Swapping residues in a minibinder against bacteriohemerythrin

The target is bacteriohemerythrin, with this sequence: MEKFERIYWNPRYTVYDDVIDRQHQKLFAITNKLIDKYESDSEECYDVLSDLVEYLSEHFKTEQVVMMKLRFWAYEKHIKDHQRFIDKIEDFIKKYQNGQVCLTTEILTFLRDWIFSHTTKEDLKFGELLKISRRV

The starting binder is: NEEKEEKKKIIIADIIEFIINALEEYKAEDPDDEEVRKLVKKIIKKAKKLLEEFEKTGDWKKAKKELKKILEIAKKLYPDQAEFLISLLDQ

This is the structural model for those sequences.
């Protein structure tokens, strides 16, 4: 039986901002908790998925404010990617709540991989600007 | 003092690398406008040459002056970002 690989934050993934780094760490923890609940067939999966979306929305707002203050060149693309991901999850949650869809390994893999890739690849581009700004 | 001078060198190198990375990504998106394509390649080339020269000499005062010239050109692509980076150099 395959076991879902968890995601773990590492100092190399820093974006040079303590608040955002802490939020990334918590996102990884919530994602892993969702994996745990899914693997144990827990009825709590819905609650954890809802927690993830709520925290993602809060985290994205924090990032977007900082990106705008630093004039991050890819700001508009980042906002669109954030909104697209939130829209997908919220649409899934609504259907899941109505019994129209089930949480699957494919959906779980999508969520985990998106969160990991976004925080460790896309946000690192912004992190270099944060590093410069904080050094000054 | 020597600590403040090392900080300036690090900031300058970091800004040059940020510009290179940002424009390499923009170049990879293969913009349709030929003048934009030329401008992106020009800025990347200048920035890489500046970084190489700066790494050899450590002359941060000269590098800062040249970097500002590059950033003035970059305003044609990213005016807000270029102006922000110039303001950081002046601090």
């Amino acid at each position: 039986m395959e076991k879902f690989e968890r995601i773990y934050w590492n100092p190399r993934y820093t974006v040079y901002d303590d608040v955002i780094d802490r939020q990334h760490q918590k996102l990884f923890a919530i994602t892993n908790k969702l994996i745990d609940k899914y693997e144990s067939d827990s009825e709590e999966c819905y609650d954890v998925l809802s927690d993830l979306v709520e925290y993602l929305s809060e985290h994205f707002k924090t990032e977007q404010v900082v990106m705008m203050k630093l004039r991050f060149w890819a700001y508009e693309k980042h906002i669109k990617d954030h909104q697209r991901f939130i829209d997908k999850i919220e649409d899934f949650i609504k259907k899941y709540q109505n019994g129209q869809v089930c949480l699957t390994t494919e959906i779980l893999t999508f969520l985990r991989d998106w969160i990991f890739s976004h925080t460790t690849k896309e946000d690192l581009k912004f992190g270099e600007l944060l590093k410069i700004s904080r050094r000054v | 003092n020597e600590e403040k001078e090392e900080k300036k060198k690090i900031i300058i190198a970091d800004i040059i690398e940020f510009i290179i990375n940002a424009l390499e990504e923009y170049k990879a998106e293969d913009p349709d406008d030929e003048e934009v394509r030329k401008l992106v390649k020009k800025i990347i080339k200048k920035a890489k040459k500046l970084l190489e020269e700066f790494e050899k000499t450590g002359d941060w005062k000269k590098a800062k002056k040249e970097l500002k010239k590059i950033l003035e050109i970059a305003k044609k692509l990213y005016p807000d970002q270029a102006e922000f980076l110039i303001s950081l150099l002046d601090q």

All structures and binding effects here are computed rather than measured, so however plausible they seem, they remain predictions.

1. The first mutant swaps the binder's K to R at position 7 and D to G at position 80. K7 rests against the target's R135 and hydrogen-bonds to its backbone, while D80 lies against the target's R71. Can these swaps be regarded as beneficial for predicted engagement of the target? Yes, greatly, and this mutant becomes the baseline, the design we edit and compare against. R7 stays against R135 without the hydrogen bond, and G80 hardly reaches R71, which now forms a salt bridge with the binder's E83. That pairing may help, but neither swap can be credited alone.

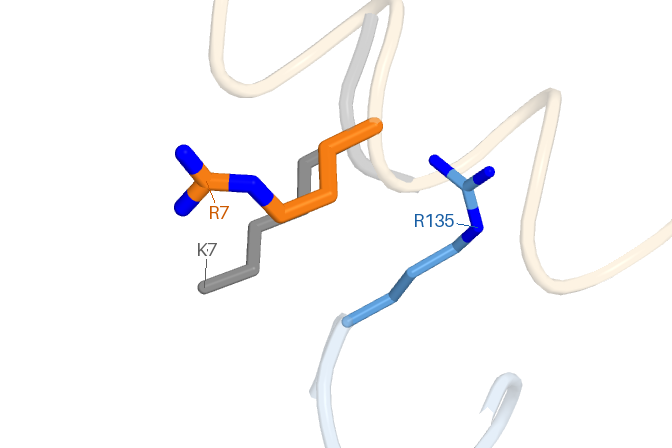
K to R at binder position 7, with the old side chain in gray, the new one in orange and the target's R135 in blue. The close-ups each come from a single predicted structure, whose polar contacts are dashed; the discussion ignores those that don't recur across predictions.

2. E25, in the binder's first helix, leans on the target's W73 and K125 and forms a salt bridge with the lysine. Is the binder predicted to bind better with E to D at position 25? No, far worse. D25 keeps both partners and the salt bridge, but contacts shift elsewhere, and the binder's R7 leaves the target's R135. Aspartate is one carbon shorter, so holding the bridge may pull the helix out of position.

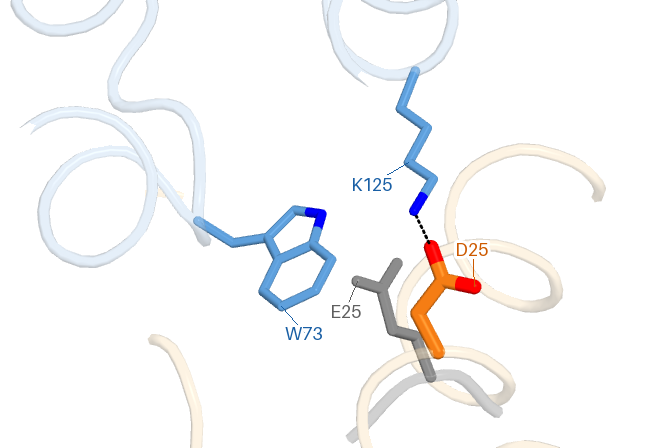
E to D at position 25, with the target's W73 and K125.

3. The binder's E25 pairs with the target's K125, while L85, in the binder's fourth helix, just grazes the target's L129. If we swap E to R at position 25 and L to V at position 85, do we lose predicted affinity? Yes, it falls steeply. V85 still grazes L129. R25 lies against K125 but bridges to the target's E128 instead, and the binder's F18 and A22 come off the target's W73. The charge reversal is the likelier cause, though it is not isolated.

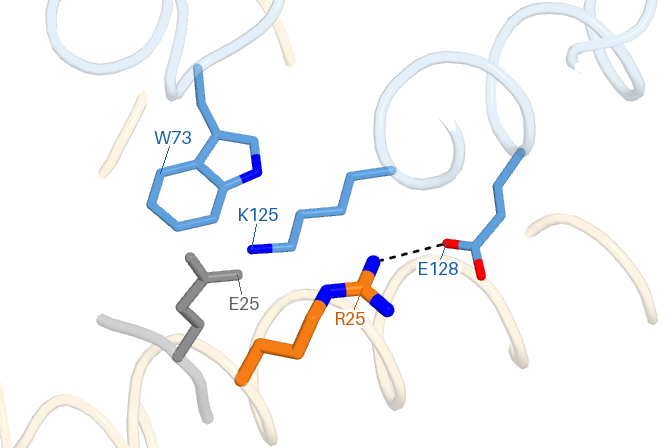
E to R at position 25, with the target's W73, K125 and E128.

4. The binder's D14 touches the target's I132 and forms a salt bridge with its R135, while the binder's F18 sits against the target's W73 and L129. With D to V at position 14 and F to Y at position 18, does the modelled binder become less sticky toward the target? Yes, far less sticky. The complex cannot be modelled reliably, leaving no new contacts to read. Removing a charge pair and adding a hydroxyl to a greasy patch could each contribute.

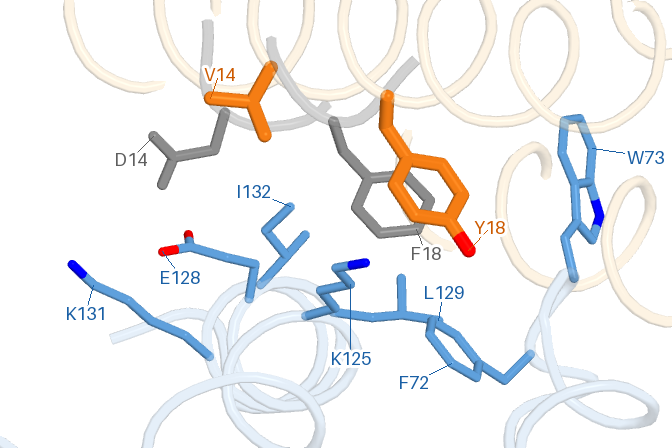
F to Y at position 18 and D to V at position 14, with target residues including W73, L129 and I132.

5. The binder's Y26 brushes the target's W73, and the binder's L88 nestles against the target's S133 and V136. Can Y to F at position 26, with L to E at position 88, be regarded as beneficial for predicted engagement? No, the pair is strongly detrimental. F26 makes no lasting contact, and E88 only skims the target's I132, S133 and V136. A carboxylate probably suits this largely nonpolar patch poorly, although the other swap may share the blame.

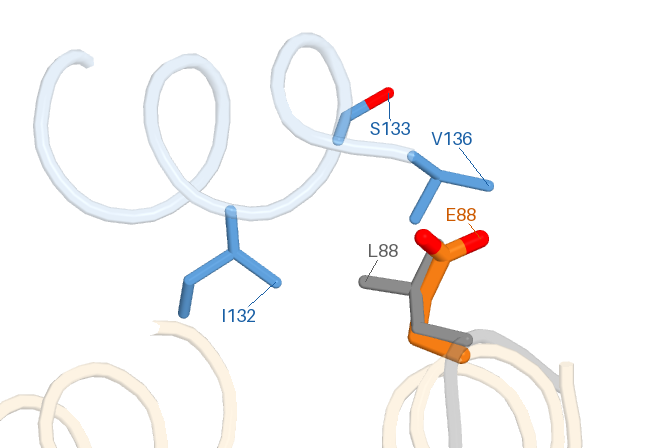
L to E at position 88, with the target's I132, S133 and V136.

6. In the baseline, R7 lies along the target's R135, and E25 bridges to the target's K125. Is binding predicted to be better with R to L at position 7 and E to Q at position 25? No, much worse. L7 still meets R135, and Q25 stays against the target's W73 and K125, but a hydrogen bond replaces the salt bridge. Glutamine has glutamate's reach without its charge, which suggests that the charge matters, though the leucine may also cost something.

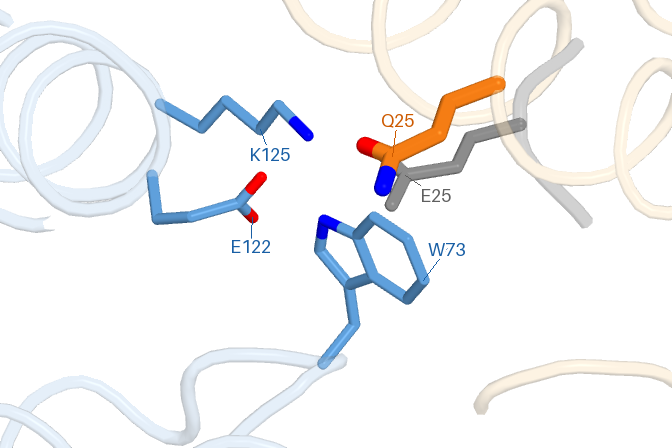
E to Q at position 25, with the target's W73, E122 and K125.

7. The binder's I15 contacts the target's I132, and the binder's A22 sits against the target's W73. If we swap I to M at position 15 and A to D at position 22, do we lose predicted affinity? Yes, it drops sharply. No trustworthy arrangement of the two proteins emerges, so contacts cannot explain the loss. One possibility is that aspartate, which prefers water around it, is costly to press against a tryptophan ring.

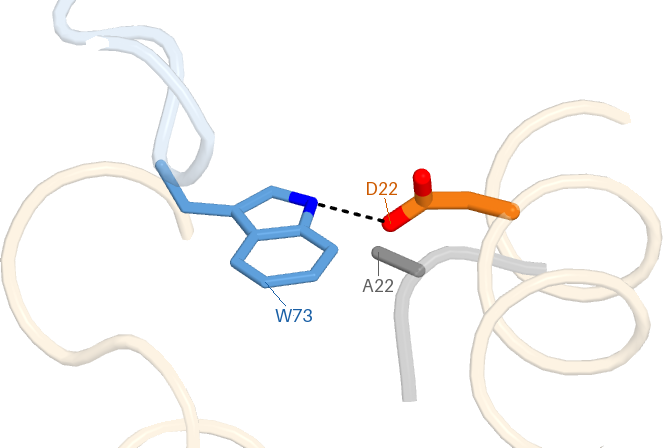
A to D at position 22, with the target's W73.

8. The ring of the binder's F18 rests on the target's W73 and L129. With F to W at position 18, does the modelled binder become less sticky? Yes, much less sticky. W18 touches a wider stretch of the target: F72, W73, E128, L129 and I132. Meanwhile the binder's R7, E25 and Q81 lose their respective contacts with the target's R135, W73 and L129. The larger ring seems to gain its own contacts by displacing other parts of the interface.

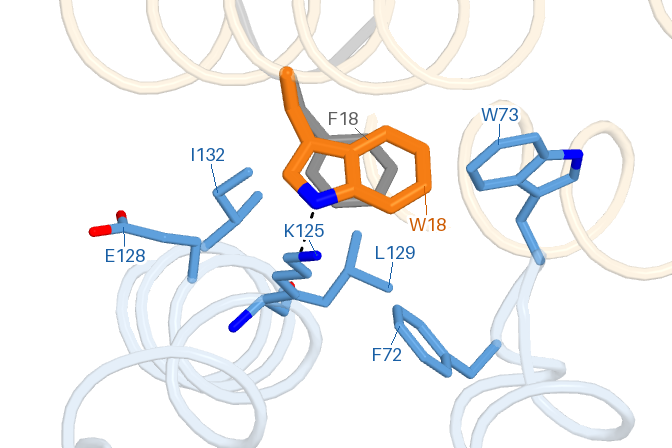
F to W at position 18, with target residues including F72, W73, L129 and I132.

9. The binder's I11 meets the target's R135 and V136, and the binder's E25 pairs with the target's K125. Can I to L at position 11, with E to Q at position 25, be regarded as beneficial for predicted engagement? No, the combination is very detrimental. L11 keeps R135 but loses V136, Q25 again trades the salt bridge for a hydrogen bond, and the binder's E83 loses its bridge to the target's R71. Both mutants containing Q25 fare badly, which points toward the missing charge without isolating it.

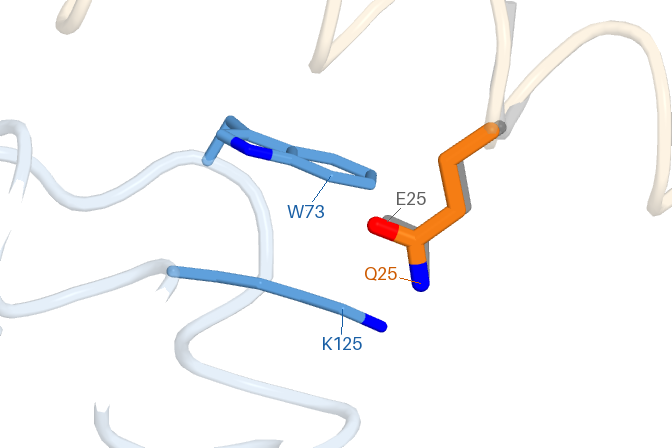
E to Q at position 25, with the target's W73 and K125.

10. The binder's L88 fits against S133 and V136 at the end of the target chain. Is the binder predicted to bind better with L to F at position 88? No, far worse. The mutant cannot be placed on the target with any certainty. Since phenylalanine is also hydrophobic, greasiness alone appears insufficient here, and the rigid ring may simply be too bulky.

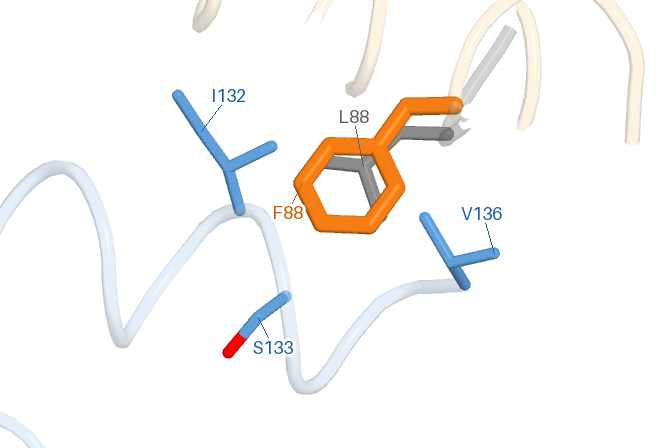
L to F at position 88, with the target's I132, S133 and V136.

11. The binder's R7 rests on the target's R135, and the binder's E83 forms a salt bridge with the target's R71. If we swap R to D at position 7 and E to Q at position 83, do we lose predicted affinity? Yes, a great deal. An acid near R135 might look attractive, but the short D7 scarcely reaches it, and Q83 has no stable partner on the target. Both sites lose contact, so either could account for the fall.

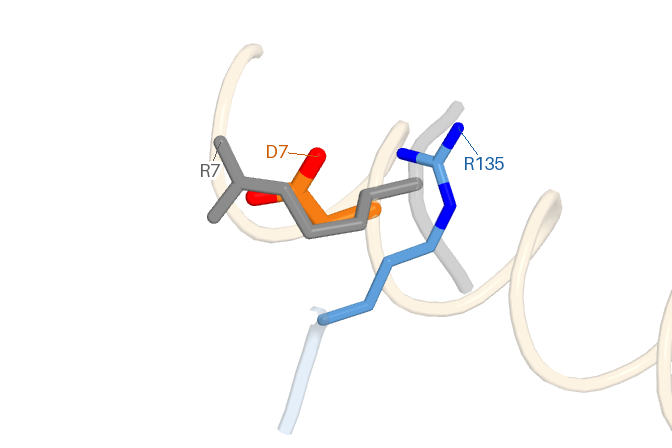
R to D at position 7, with the target's R135.

12. Recall that the binder's E25 lies against the target's W73 while pairing with its K125. With E to S at position 25, does the modelled binder become less sticky? Yes, far less sticky. S25 makes only glancing contact with either residue, the salt bridge is gone, and the binder's R7 slips off the target's R135. Serine apparently lacks both the length and the charge that this site rewards.

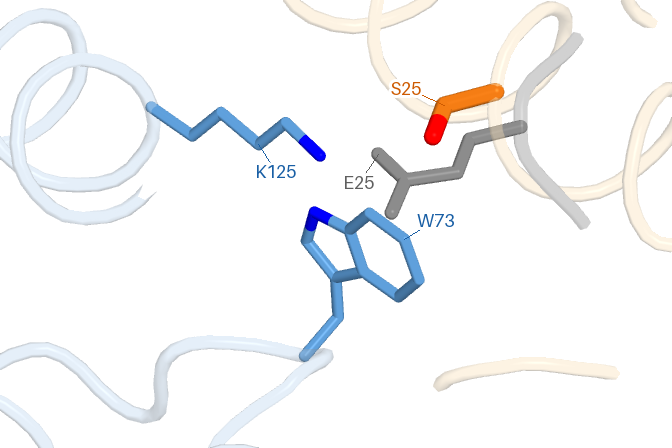
E to S at position 25, with the target's W73 and K125.

13. In the baseline, E25 engages the target's W73 and K125, and L88 engages the target's S133 and V136. Can E to G at position 25, with L to I at position 88, be regarded as beneficial for predicted engagement? No, it is highly detrimental. I88 sits against the target's I132 and V136, but G25 holds nothing on the target, and the binder's I11 loses V136. Removing the glutamate could be enough to explain this, and glycine can also loosen a helix, so isoleucine's own effect is unknown.

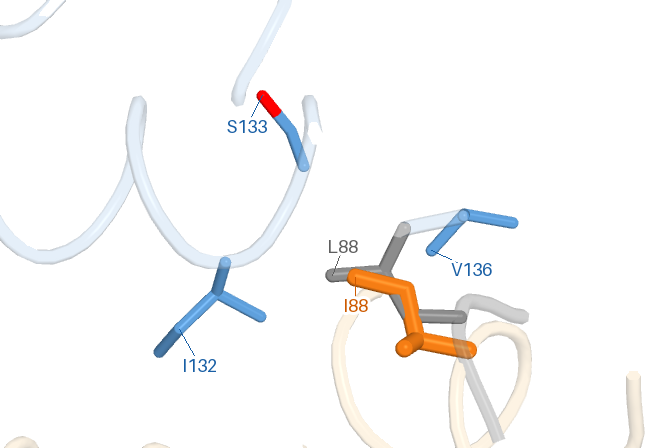
L to I at position 88, with the target's I132, S133 and V136.

14. The binder's F18 reaches across to the target's W73 and L129. Is binding predicted to be better with F to V at position 18? No, worse, though the loss is milder than with tryptophan. V18 no longer meets W73 and only brushes the target's E128, L129 and I132. Valine probably leaves this hydrophobic site underfilled, which may be easier to tolerate than crowding it.

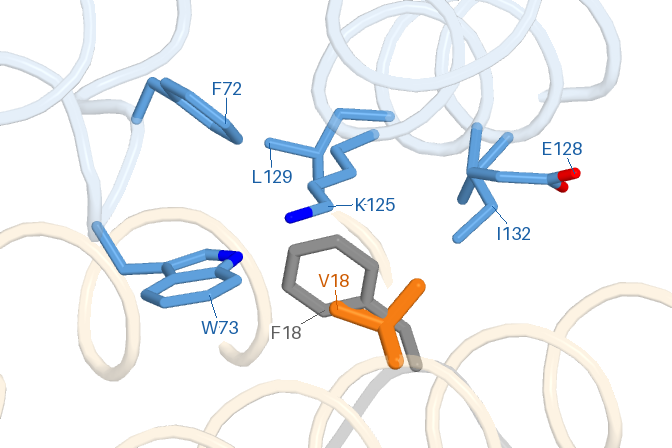
F to V at position 18, with target residues including W73, E128, L129 and I132.

15. The binder's F18 presents a wholly nonpolar ring to the target's W73 and L129. If we swap F to Y at position 18, this time alone, do we lose predicted affinity? Yes, it falls a long way. Y18 keeps both contacts and adds the target's I132, while the binder's F84 replaces its Q81 against L129. These small shifts do not clearly explain the loss. The hydroxyl may be partly buried without a hydrogen-bond partner.

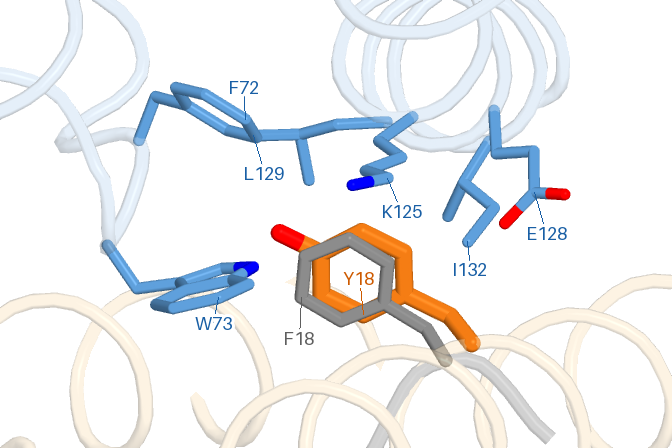
F to Y at position 18, with target residues including W73, L129 and I132.

16. The binder's I15 and A22 touch the target's I132 and W73, respectively. With I to V at position 15 and A to E at position 22, does the modelled binder become less sticky? Yes, much less sticky, and its placement is too uncertain to describe. Both mutants with an acid at position 22 behave this way, suggesting that W73 prefers a small nonpolar neighbour there. Both also alter position 15, however, so the cause stays open.

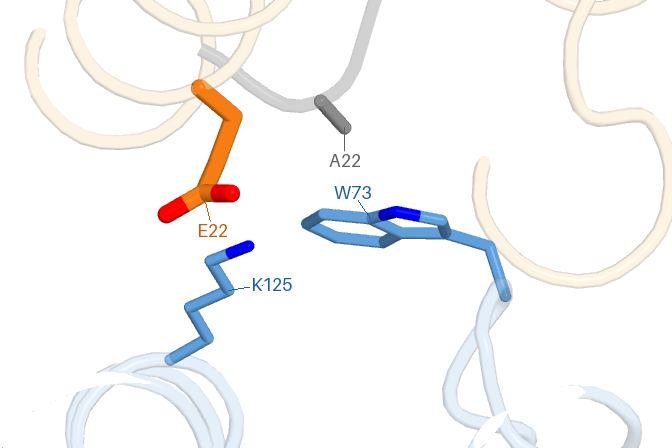
A to E at position 22, with the target's W73 and K125.

17. The binder's I10 lies against the target's R135, and the binder's E83 pairs with the target's R71. Can I to S at position 10, with E to N at position 83, be regarded as beneficial for predicted engagement? No, it is severely detrimental. S10 gains a hydrogen bond to R135, but the binder's R7 leaves that residue, and N83 keeps no hold on the target. The new bond presumably cannot repay the lost nonpolar contact and salt bridge.

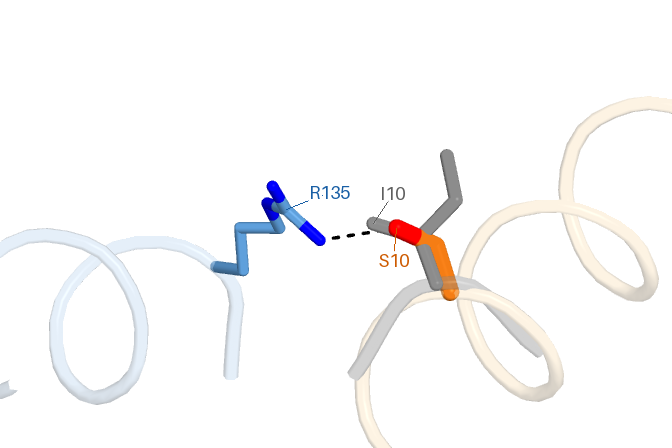
I to S at position 10, with the target's R135.

18. The binder's I11 tucks against the target's R135 and V136. Is the binder predicted to bind better with I to V at position 11? Yes, better, and this mutant becomes the baseline. V11 touches the same residues, so the contacts do not explain the gain. Valine keeps isoleucine's branching near the backbone with one carbon fewer, which may let the helix settle more comfortably.

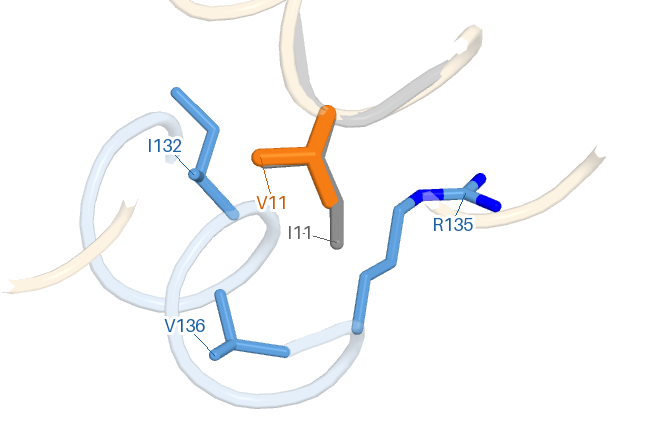
I to V at position 11, with the target's I132, R135 and V136.

19. Neither D32, in a binder loop, nor S87, in the binder's fourth helix, touches the target consistently. If we swap D to K at position 32 and S to E at position 87, do we lose predicted affinity? No, we gain it, and both swaps are kept. K32 still has no lasting target contact, while E87 joins the binder's E83 in bridging to the target's R71. The added charge pair, one helical turn from E83, is the likely reason, although an indirect effect of K32 cannot be excluded.

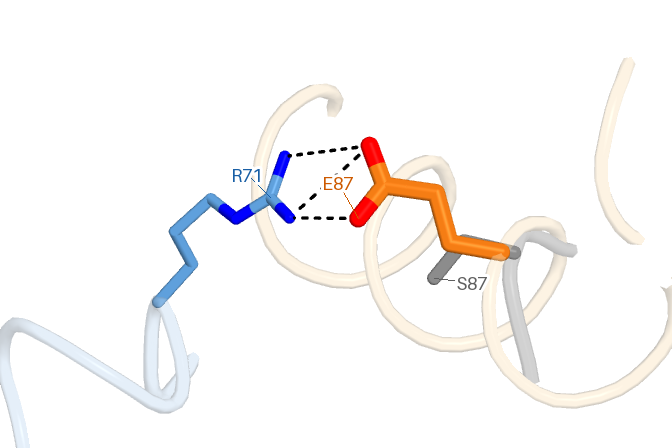
S to E at position 87, with the target's R71.

The best design overall carries K to R at position 7, I to V at position 11, D to K at position 32, D to G at position 80 and S to E at position 87. It is predicted to bind far better than the starting binder, and its interface is modelled with confidence.

Its sequence is: NEEKEERKKIVIADIIEFIINALEEYKAEDPKDEEVRKLVKKIIKKAKKLLEEFEKTGDWKKAKKELKKILEIAKKLYPGQAEFLIELLDQ

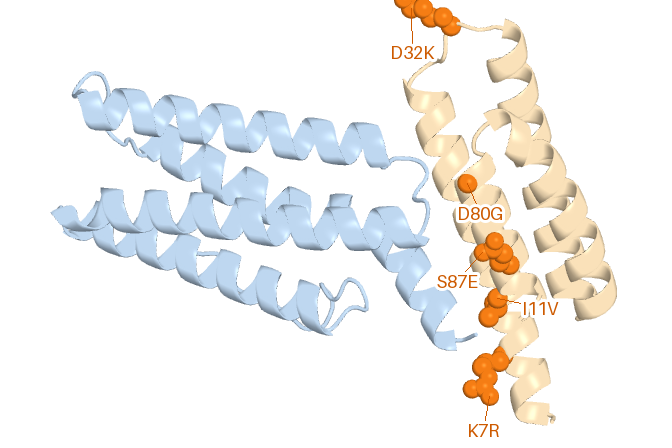
The whole final complex, with the target in pale blue, the binder in pale orange and the side chains that differ from the start as orange spheres.

What does this target want from a binder? The predictions favor closely fitted side chains over the target's W73, L129, I132 and V136. On the binder's first helix, that means valine at position 11 and phenylalanine at 18, alongside the retained I10, I15 and small A22. On its fourth helix, L88 covers the end of the target chain, F84 lies on the target's L70 and R71, and Q81 hydrogen-bonds to the backbone of the target's W73. The binder's Y78 and Q91 add loop contacts, though these two, like Q81 and F84, are never varied.

Around that patch, the predictions favor acids that reach the target's basic residues: binder D14 for target R135, binder E25 for target K125, and binder E83 and E87 for target R71. The evidence is clearest at position 25, which appears to need both the length and the charge of glutamate.

The predictions argue against a shorter side chain at binder position 25, a larger, smaller or hydroxyl-bearing one at 18, and phenylalanine at 88. Less certainly, because those swaps come in pairs, they also argue against placing acids at 7, 22 or 88 and against removing the charge at 14 or 83.